A loop proline, surrounded by side chains from both antibody chains, is the landmark of this site on a VOC domain-containing protein. The loop offers nonpolar surface and exposed backbone, while a nearby helix presents a lysine and an aspartate.

Target sequence: MIKGFGGIFWRTRNLEAIKKWYSDVLQVEIEDWNGTVIKPQAGNETIFSFFSENDSYFPTEQQVMLNFQVYNLDETIKHLEQIGVPLAKKKESSEFGQFIWIEDPEGRLIELWEK

Starting antibody Fv: VH: QVQLQQSGPGLVKPSGTLSLTCAVSGASINPFQFWSWVRQSPGRGLEWIGGITGSEVTYYSPSLKSRVTMSVDQPKNQFSLHLTSVTAADTAVYYCARLRFASSYWGQGTLVTVSS VL: DIQLTQSPSSLSVSVGDRVTITCRASQAIKHLLAWYQQKPGKAPKLLLYAADLLQSGVPSRFSGSGSGTDFTLTISSLQPEDFATYYCQHNLGLGFFGGGTKVEIK

Structure prediction before any mutation:
């Protein structure tokens, strides 16, 4: 029935700012139609999971947390440092890989992941 | 609307510790948000001191990091600045701030004078 | 560390003049630059962010341009309330402020 994810669509209070931020900070080029097509790459997995409403892994008032799988987390950290973006939590390592977190312009926590 | 209210002494003796607290209203400090301190010496420009998240990830200005610490008190919805071994060069107006990509919120400012 | 160099450090100008202030970053920062206005005894006020996006309530005579290392704030026709000190700042607050540009009446 379901072939895979077809898209994620978000509301924003400041469309121009969010487009610039995602393009500059995450190097996800947001085009004039206010989106981009991200094609799956080899080794890319998309995780669909649920957290209970009181789980504090990300802000309890935040309904959804985006996780972007990155090619190289150390290079991503270096980029974020160069452009002055603070980490919201210290880098963590587990059996699932390495993780960092940053805050988007509207207070959403975003997870960056290297498997 | 986020509002920032500063408190702390305006006079500190040389070699003492400067201590300021910023009370947040209109929003709750969560573990992930970044809260900053900025100062401005008389006749000089703005100088970023550092910042802290509610989970206490810290970033300090390289020139001050040996003397600065910050903390968060989530139950009181407050964050604090401590600067040790102060000299006359640390006399400034100190601001707490929430500095975001598309907005900023500032405390009222506190003039702290370092004088014997 | 990202260093921001503003120029000029001060301007003596008249109402109606076009004002241009520059900010140069020591390394490329894409569009991650804000401009602040500060009047004596007050906290800084955000004017522009992301190099060229106007904050709500800021008059359209203010504009910004640039990306990478070179950025410009322009006031197209200076008004009496625009006499202030202007600062560029690396957006998000982890960076540093420029040295400031004091815009004063001629």
């Amino acid at each position: 029935m379901i072939k895979g994810f077809g898209g994620i669509f978000w509301r924003t209070r400041n469309l121009e700012a969010i487009k610039k931020w995602y393009s500059d900070v995450l190097q996800v080029e947001i085009e004039d139609w206010n989106g981009t097509v991200i094609k799956p790459q080899a080794g890319n997995e998309t995780i669909f999971s649920f957290f209970s409403e009181n789980d504090s892994y990300f802000p309890t008032e935040q309904q959804v947390m985006l996780n972007f799988q990155v090619y190289n987390l150390d290079e991503t950290i270096k980029h974020l440092e160069q452009i002055g973006v603070p980490l919201a939590k210290k880098k963590e390592s587990s059996e699932f890989g390495q993780f960092i977190w940053i805050e988007d312009p509207e207070g959403r926590l975003i997870e960056l992941w290297e498997k | 609307q986020v509002q920032l209210q500063q408190s702390g002494p305006g006079l500190v003796k040389p070699s003492g510790t400067l201590s300021l607290t910023c009370a947040v209203s209109g929003a709750s400090i969560n573990p992930f948000q970044f809260w900053s301190w900025v100062r401005q010496s008389p006749g000089r420009g703005l100088e970023w001191i550092g910042g802290i998240t509610g989970s206490e990830v810290t970033y300090y200005s390289p020139s001050l990091k040996s003397r600065v610490t910050m903390s968060v008190d989530q139950p009181k919805n407050q964050f604090s600045l401590h600067l040790t071994s102060v000299t006359a060069a640390d006399t400034a107006v100190y601001y707490c701030a929430r500095l975001r990509f598309a907005s900023s919120y500032w405390g009222q400012g506190t003039l702290v004078t370092v004088s014997s | 560390d990202i260093q921001l160099t503003q120029s000029p450090s001060s301007l003596s100008v008249s109402v109606g003049d076009r004002v241009t202030i520059t900010c140069r970053a020591s390394q490329a920062i894409k569009h991650l630059l804000a401009w602040y206005q500060q009047k004596p005894g007050k906290a800084p006020k955000l004017l522009l962010y992301a190099a060229d996006l106007l904050q709500s309530g800021v008059p359209s005579r203010f504009s910004g341009s640039g990306s990478g290392t070179d950025f410009t704030l322009t006031i197209s026709s200076l008004q009496p309330e625009d006499f202030a000190t202007y600062y560029c700042q690396h957006n998000l607050g982890l960076g540093f402020f420029g040295g400031g540009t004091k815009v004063e009446i001629k």

Every binding effect and structure described here is computed rather than measured. Numbering runs sequentially along each chain. Residues marked heavy or light belong to the antibody, and other numbered residues to the target.

## Light Q27H

Light Q27H is predicted to be harmless, with no real gain. In CDR-L1, histidine hydrogen-bonds to the backbone of target Gln82 as glutamine does, so either polar side chain appears to serve. The starting design remains the baseline.

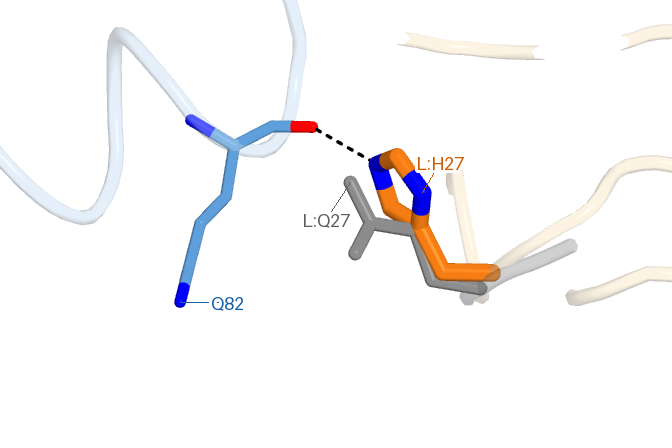
Light Q27H beside target Gln82, with the old side chain gray, the new one orange and the target blue. The close-ups each come from a single predicted structure, whose polar contacts are dashed; some don't hold up in repeat predictions, and the text doesn't count them.

## Light L53F

The light L53F mutant ranks lower and is set aside. Like leucine, the ring in CDR-L2 lies against Glu16, Ala17 and Lys20 of the target helix. Elsewhere, heavy Phe32 loses Ala88 and Lys89, and heavy Arg100 loses its hydrogen bond to the Pro105 backbone. The extra bulk may shift how the antibody sits.

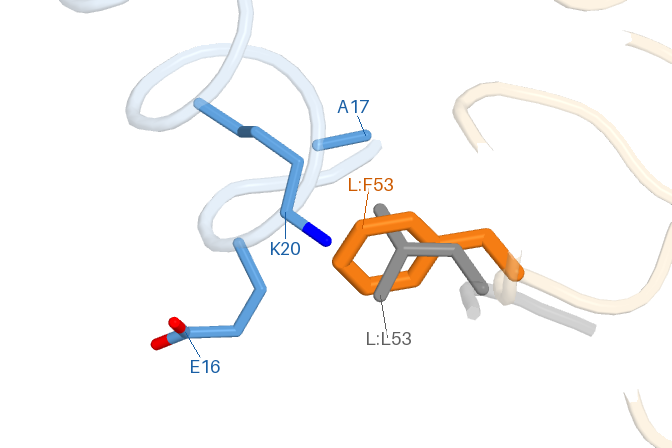
Light L53F with target Glu16, Ala17 and Lys20.

## Heavy Y59L/light L94E

Heavy Y59L/light L94E is expected to reduce affinity sharply. In the baseline, heavy Tyr59 touches Pro86 and hydrogen-bonds to the Leu87 backbone, while light Leu94 covers Gly84, Val85 and Pro86. The mutant cannot be placed reliably on the target. Removing the hydroxyl or bringing a charge to nonpolar surface could each be costly, and neither replacement is kept.

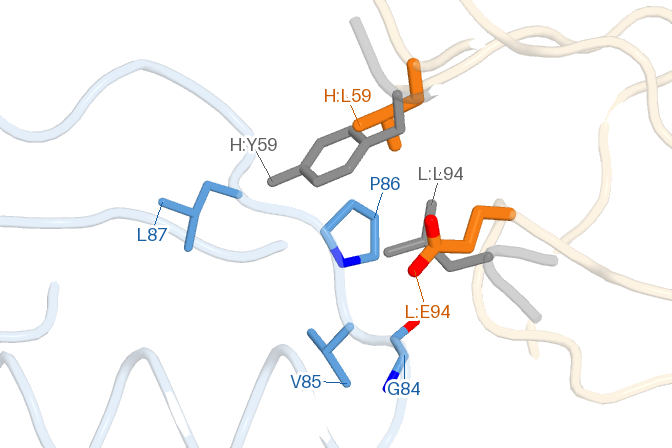
Heavy Y59L/light L94E with target Gly84, Val85, Pro86 and Leu87.

## Heavy T53L/light Q27S

Heavy T53L/light Q27S brings a large predicted loss and is dropped. Heavy Thr53 in CDR-H2 normally rests on Ala88, and light Gln27 bonds to the Gln82 backbone. Leucine might crowd the target loop and serine might fall short, but the mutant's binding geometry is too uncertain to say.

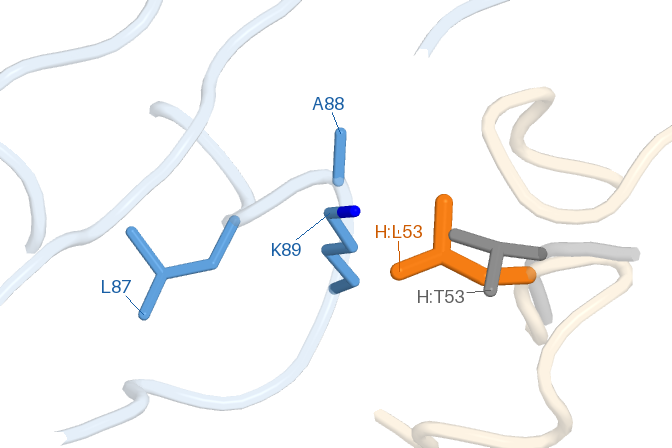
Heavy T53L with target Leu87, Ala88 and Lys89.

## Light L94M

Light L94M is expected to enhance affinity and joins the baseline. In CDR-L3, methionine keeps leucine's contacts with Gly84 and Pro86 but gives up Val85, while light His31 gains Lys20. A flexible, unbranched nonpolar chain may follow the loop more comfortably, although the contacts alone do not explain the gain.

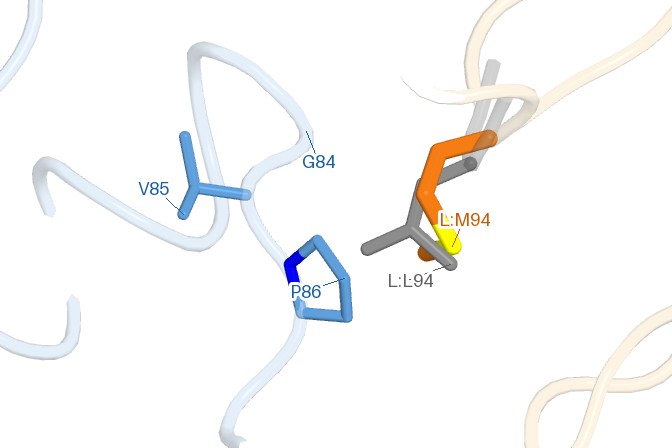
Light L94M with target Gly84, Val85 and Pro86.

## Light G93P

For light G93P the predicted effect is positive, and the replacement is kept. Glycine makes no lasting target contact, whereas proline rests against Pro86. Heavy Tyr59 now touches and hydrogen-bonds to Glu81, and light Leu92 reaches Val25, though light His31 loses Lys20 and light Leu32 loses Ile83. Proline plausibly helps both by adding nonpolar surface and by stiffening CDR-L3.

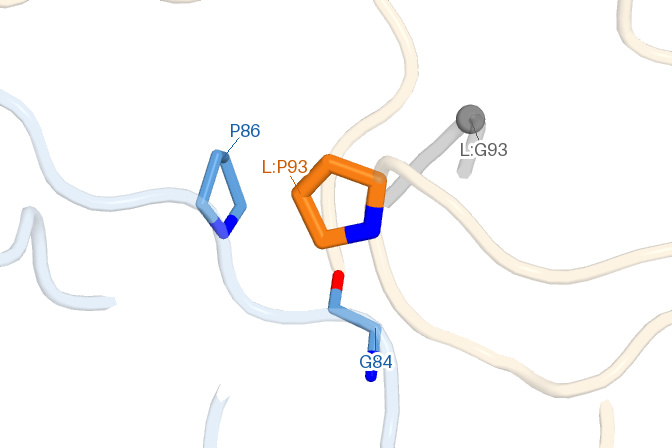
Light G93P with target Gly84 and Pro86.

## Light L32V

Light L32V is predicted to be harmful, so leucine stays. In CDR-L1, leucine spans Asp24 and Val25 of the target helix, but the shorter valine reaches only Asp24. Added packing by light His31 on Lys20 and Asp24 apparently fails to compensate.

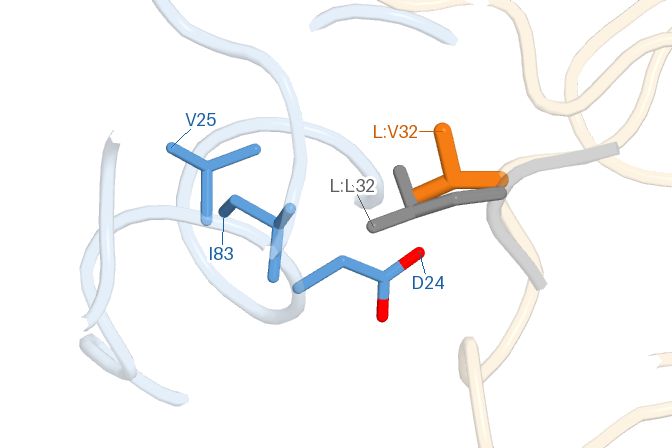
Light L32V with target Asp24, Val25 and Ile83.

## Heavy A102I/light H90V

The heavy A102I/light H90V mutant ranks higher and becomes the baseline. In CDR-H3, alanine only grazes Asn14 and Ala17, while isoleucine settles against Pro105. Light His90 packs against Ile83 and bonds to its backbone, whereas valine scarcely reaches it. Hydrogen bonds from heavy Tyr59 to Glu81 and light Tyr49 to Asn14 also disappear, and light His31 regains Lys20. New nonpolar packing may outweigh the lost bonds, but neither replacement can be credited alone.

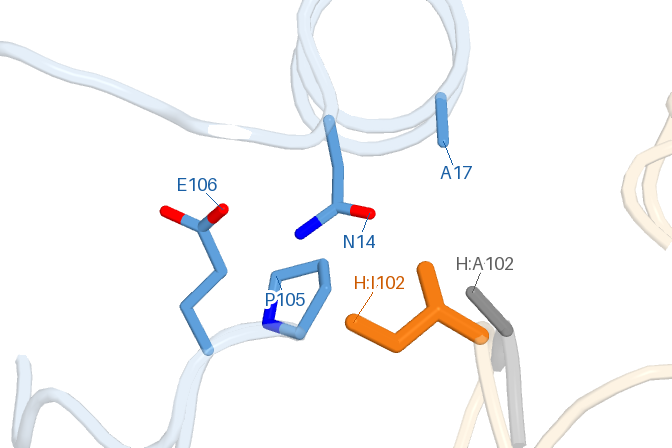
Heavy A102I with target Asn14, Ala17, Pro105 and Glu106.

## Light H31K

Light H31K gives a predicted loss and is not retained. Lysine preserves the contact with Lys20 and the bond from its own backbone to Asp24, but lacks histidine's side-chain hydrogen bond to that aspartate. A well-placed donor seems to matter more here than an opposite charge.

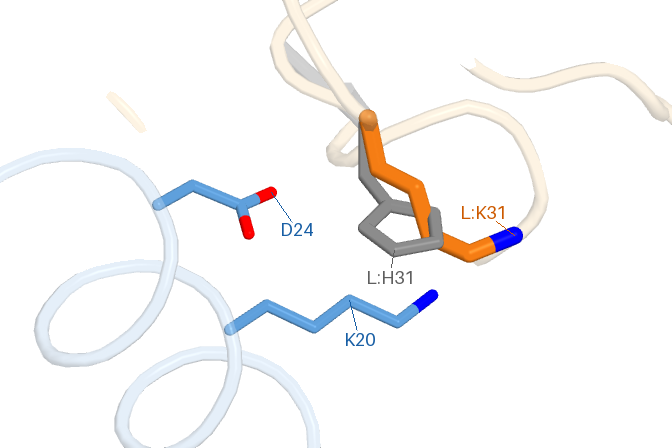
Light H31K with target Lys20 and Asp24.

## Heavy F32L/light L92I

With heavy F32L/light L92I, the predicted effect is strongly negative, and the baseline stands. In CDR-H1, leucine retains phenylalanine's contacts with Pro59 and Leu109 but loses Phe58 and Lys89. In CDR-L3, isoleucine holds Gly84 and Val85 but loses Val25 and Ile83. Both replacements remain hydrophobic, which suggests that reach and shape matter, though their shares of the loss are unknown.

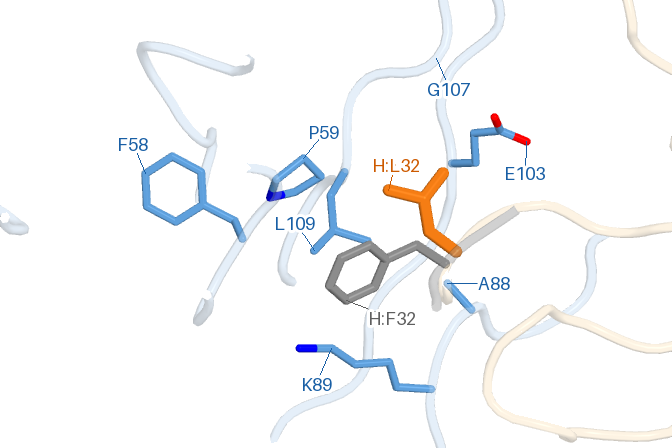
Heavy F32L with target residues including Phe58, Pro59, Lys89 and Leu109.

## Light L32F

Light L32F is expected to reduce affinity and is discarded. The ring keeps Asp24 and Val25 and adds Ile83, and light Lys30 gains a bond to the Asp24 backbone. However, light His31 loses its backbone bond to Asp24, light Gln27 its bond to Gln82, and light Leu92 its contact with Val25. Since valine also ranks lower, leucine seems to offer enough reach without displacing its neighbors.

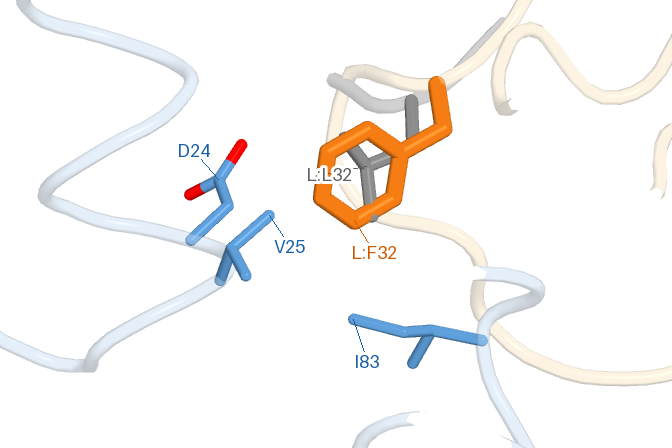
Light L32F with target Asp24, Val25 and Ile83.

## Heavy R100Y/light L32H

Heavy R100Y/light L32H ranks far lower, and neither replacement is kept. Tyrosine trades arginine's bond to the Pro105 backbone for one to the Glu103 backbone, and lies against Pro86 and Glu103. Histidine keeps Asp24 but exchanges Val25 for Ile83. Among other shifts, heavy Phe101 loses Ala17 and light Gln27 its bond to Gln82. Losing a positive charge near acidic target residues, or leucine's fit on the helix, could contribute.

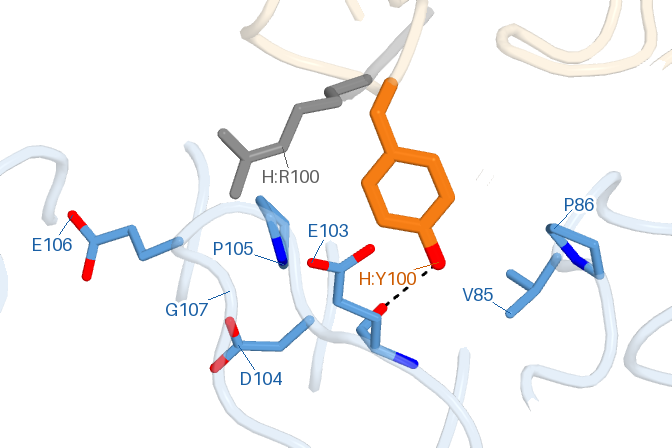
Heavy R100Y with target residues including Pro86, Glu103 and Pro105.

## Heavy F101M

Heavy F101M is predicted to be harmless but does not displace the baseline. Methionine keeps phenylalanine's contacts with Trp21 and Pro105 while losing Ala17. Heavy Ile102 gains Asn14, and heavy Arg100 loses its bond to Pro105. Nonpolar bulk appears sufficient here, even without a ring.

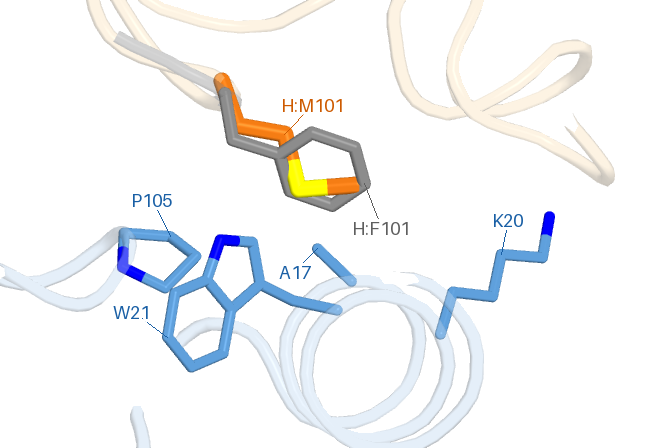
Heavy F101M with target Ala17, Lys20, Trp21 and Pro105.

## Heavy F32Y

The predicted effect of heavy F32Y is about neutral, and phenylalanine stays. Tyrosine retains Pro59, Lys89 and Leu109 and exchanges Phe58 for Ala88. This patch seems to accommodate the hydroxyl without rewarding it.

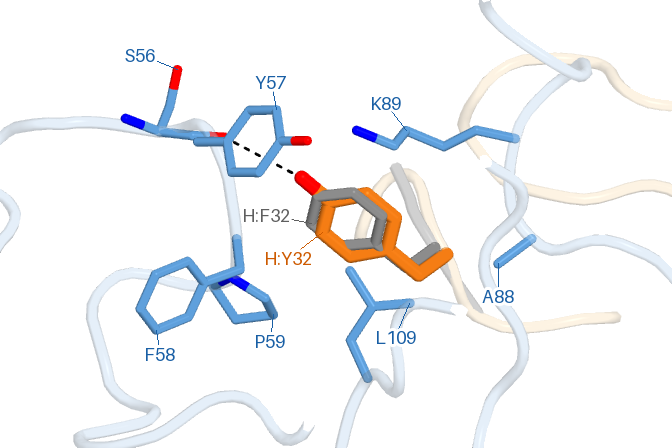
Heavy F32Y with target residues including Phe58, Pro59, Ala88, Lys89 and Leu109.

## Light Q27T

Light Q27T ranks about level with the baseline and is not adopted. Glutamine hydrogen-bonds to Gln82, which the shorter threonine merely brushes. That bond apparently contributes little, perhaps because water can take its place.

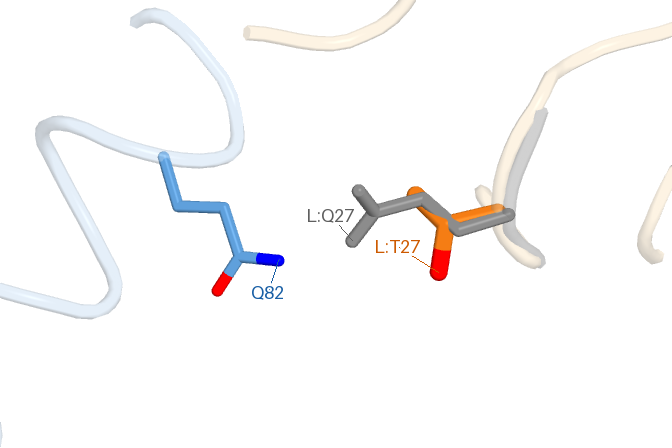
Light Q27T with target Gln82.

## What the predictions favor

The best design carries heavy A102I and light H90V/G93P/L94M. It ranks far higher than the start, and its interface is modelled with confidence.

Final sequences: VH: QVQLQQSGPGLVKPSGTLSLTCAVSGASINPFQFWSWVRQSPGRGLEWIGGITGSEVTYYSPSLKSRVTMSVDQPKNQFSLHLTSVTAADTAVYYCARLRFISSYWGQGTLVTVSS VL: DIQLTQSPSSLSVSVGDRVTITCRASQAIKHLLAWYQQKPGKAPKLLLYAADLLQSGVPSRFSGSGSGTDFTLTISSLQPEDFATYYCQVNLPMGFFGGGTKVEIK

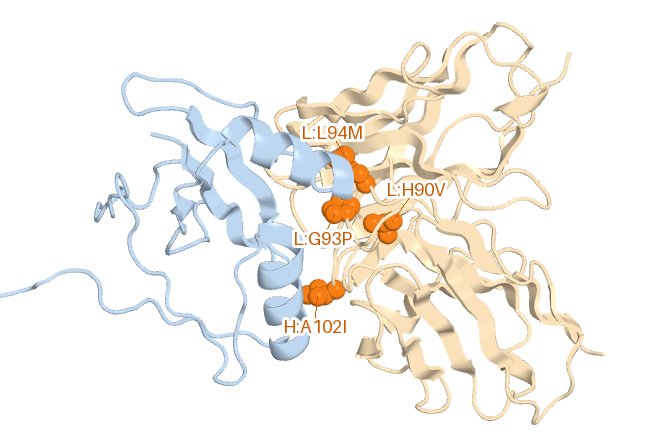
The final complex, with the target pale blue, the antibody pale orange and the side chains that differ from the start as orange spheres.

The predictions favor nonpolar cover for the target's prolines. Heavy Phe34 and Tyr59 join light Pro93 and Met94 around Pro86, with light Leu92 alongside. Heavy Ile102 and either phenylalanine or methionine at heavy 101 cover Pro105, while phenylalanine or tyrosine at heavy 32 suits Pro59 and Leu109.

On the helix, they favor leucine at light 32 and a hydrogen-bonding histidine at light 31. Salt bridges from light Asp52 to Lys20 and heavy Arg98 to Glu103 persist, though neither is tested. Light 27 tolerates histidine or threonine.

The predictions argue against phenylalanine at light 53, valine or phenylalanine at light 32, and lysine at light 31. The large losses involving heavy 32, 53, 59 and 100, isoleucine at light 92 and glutamate at light 94 also call for caution, although each comes from a pair of replacements.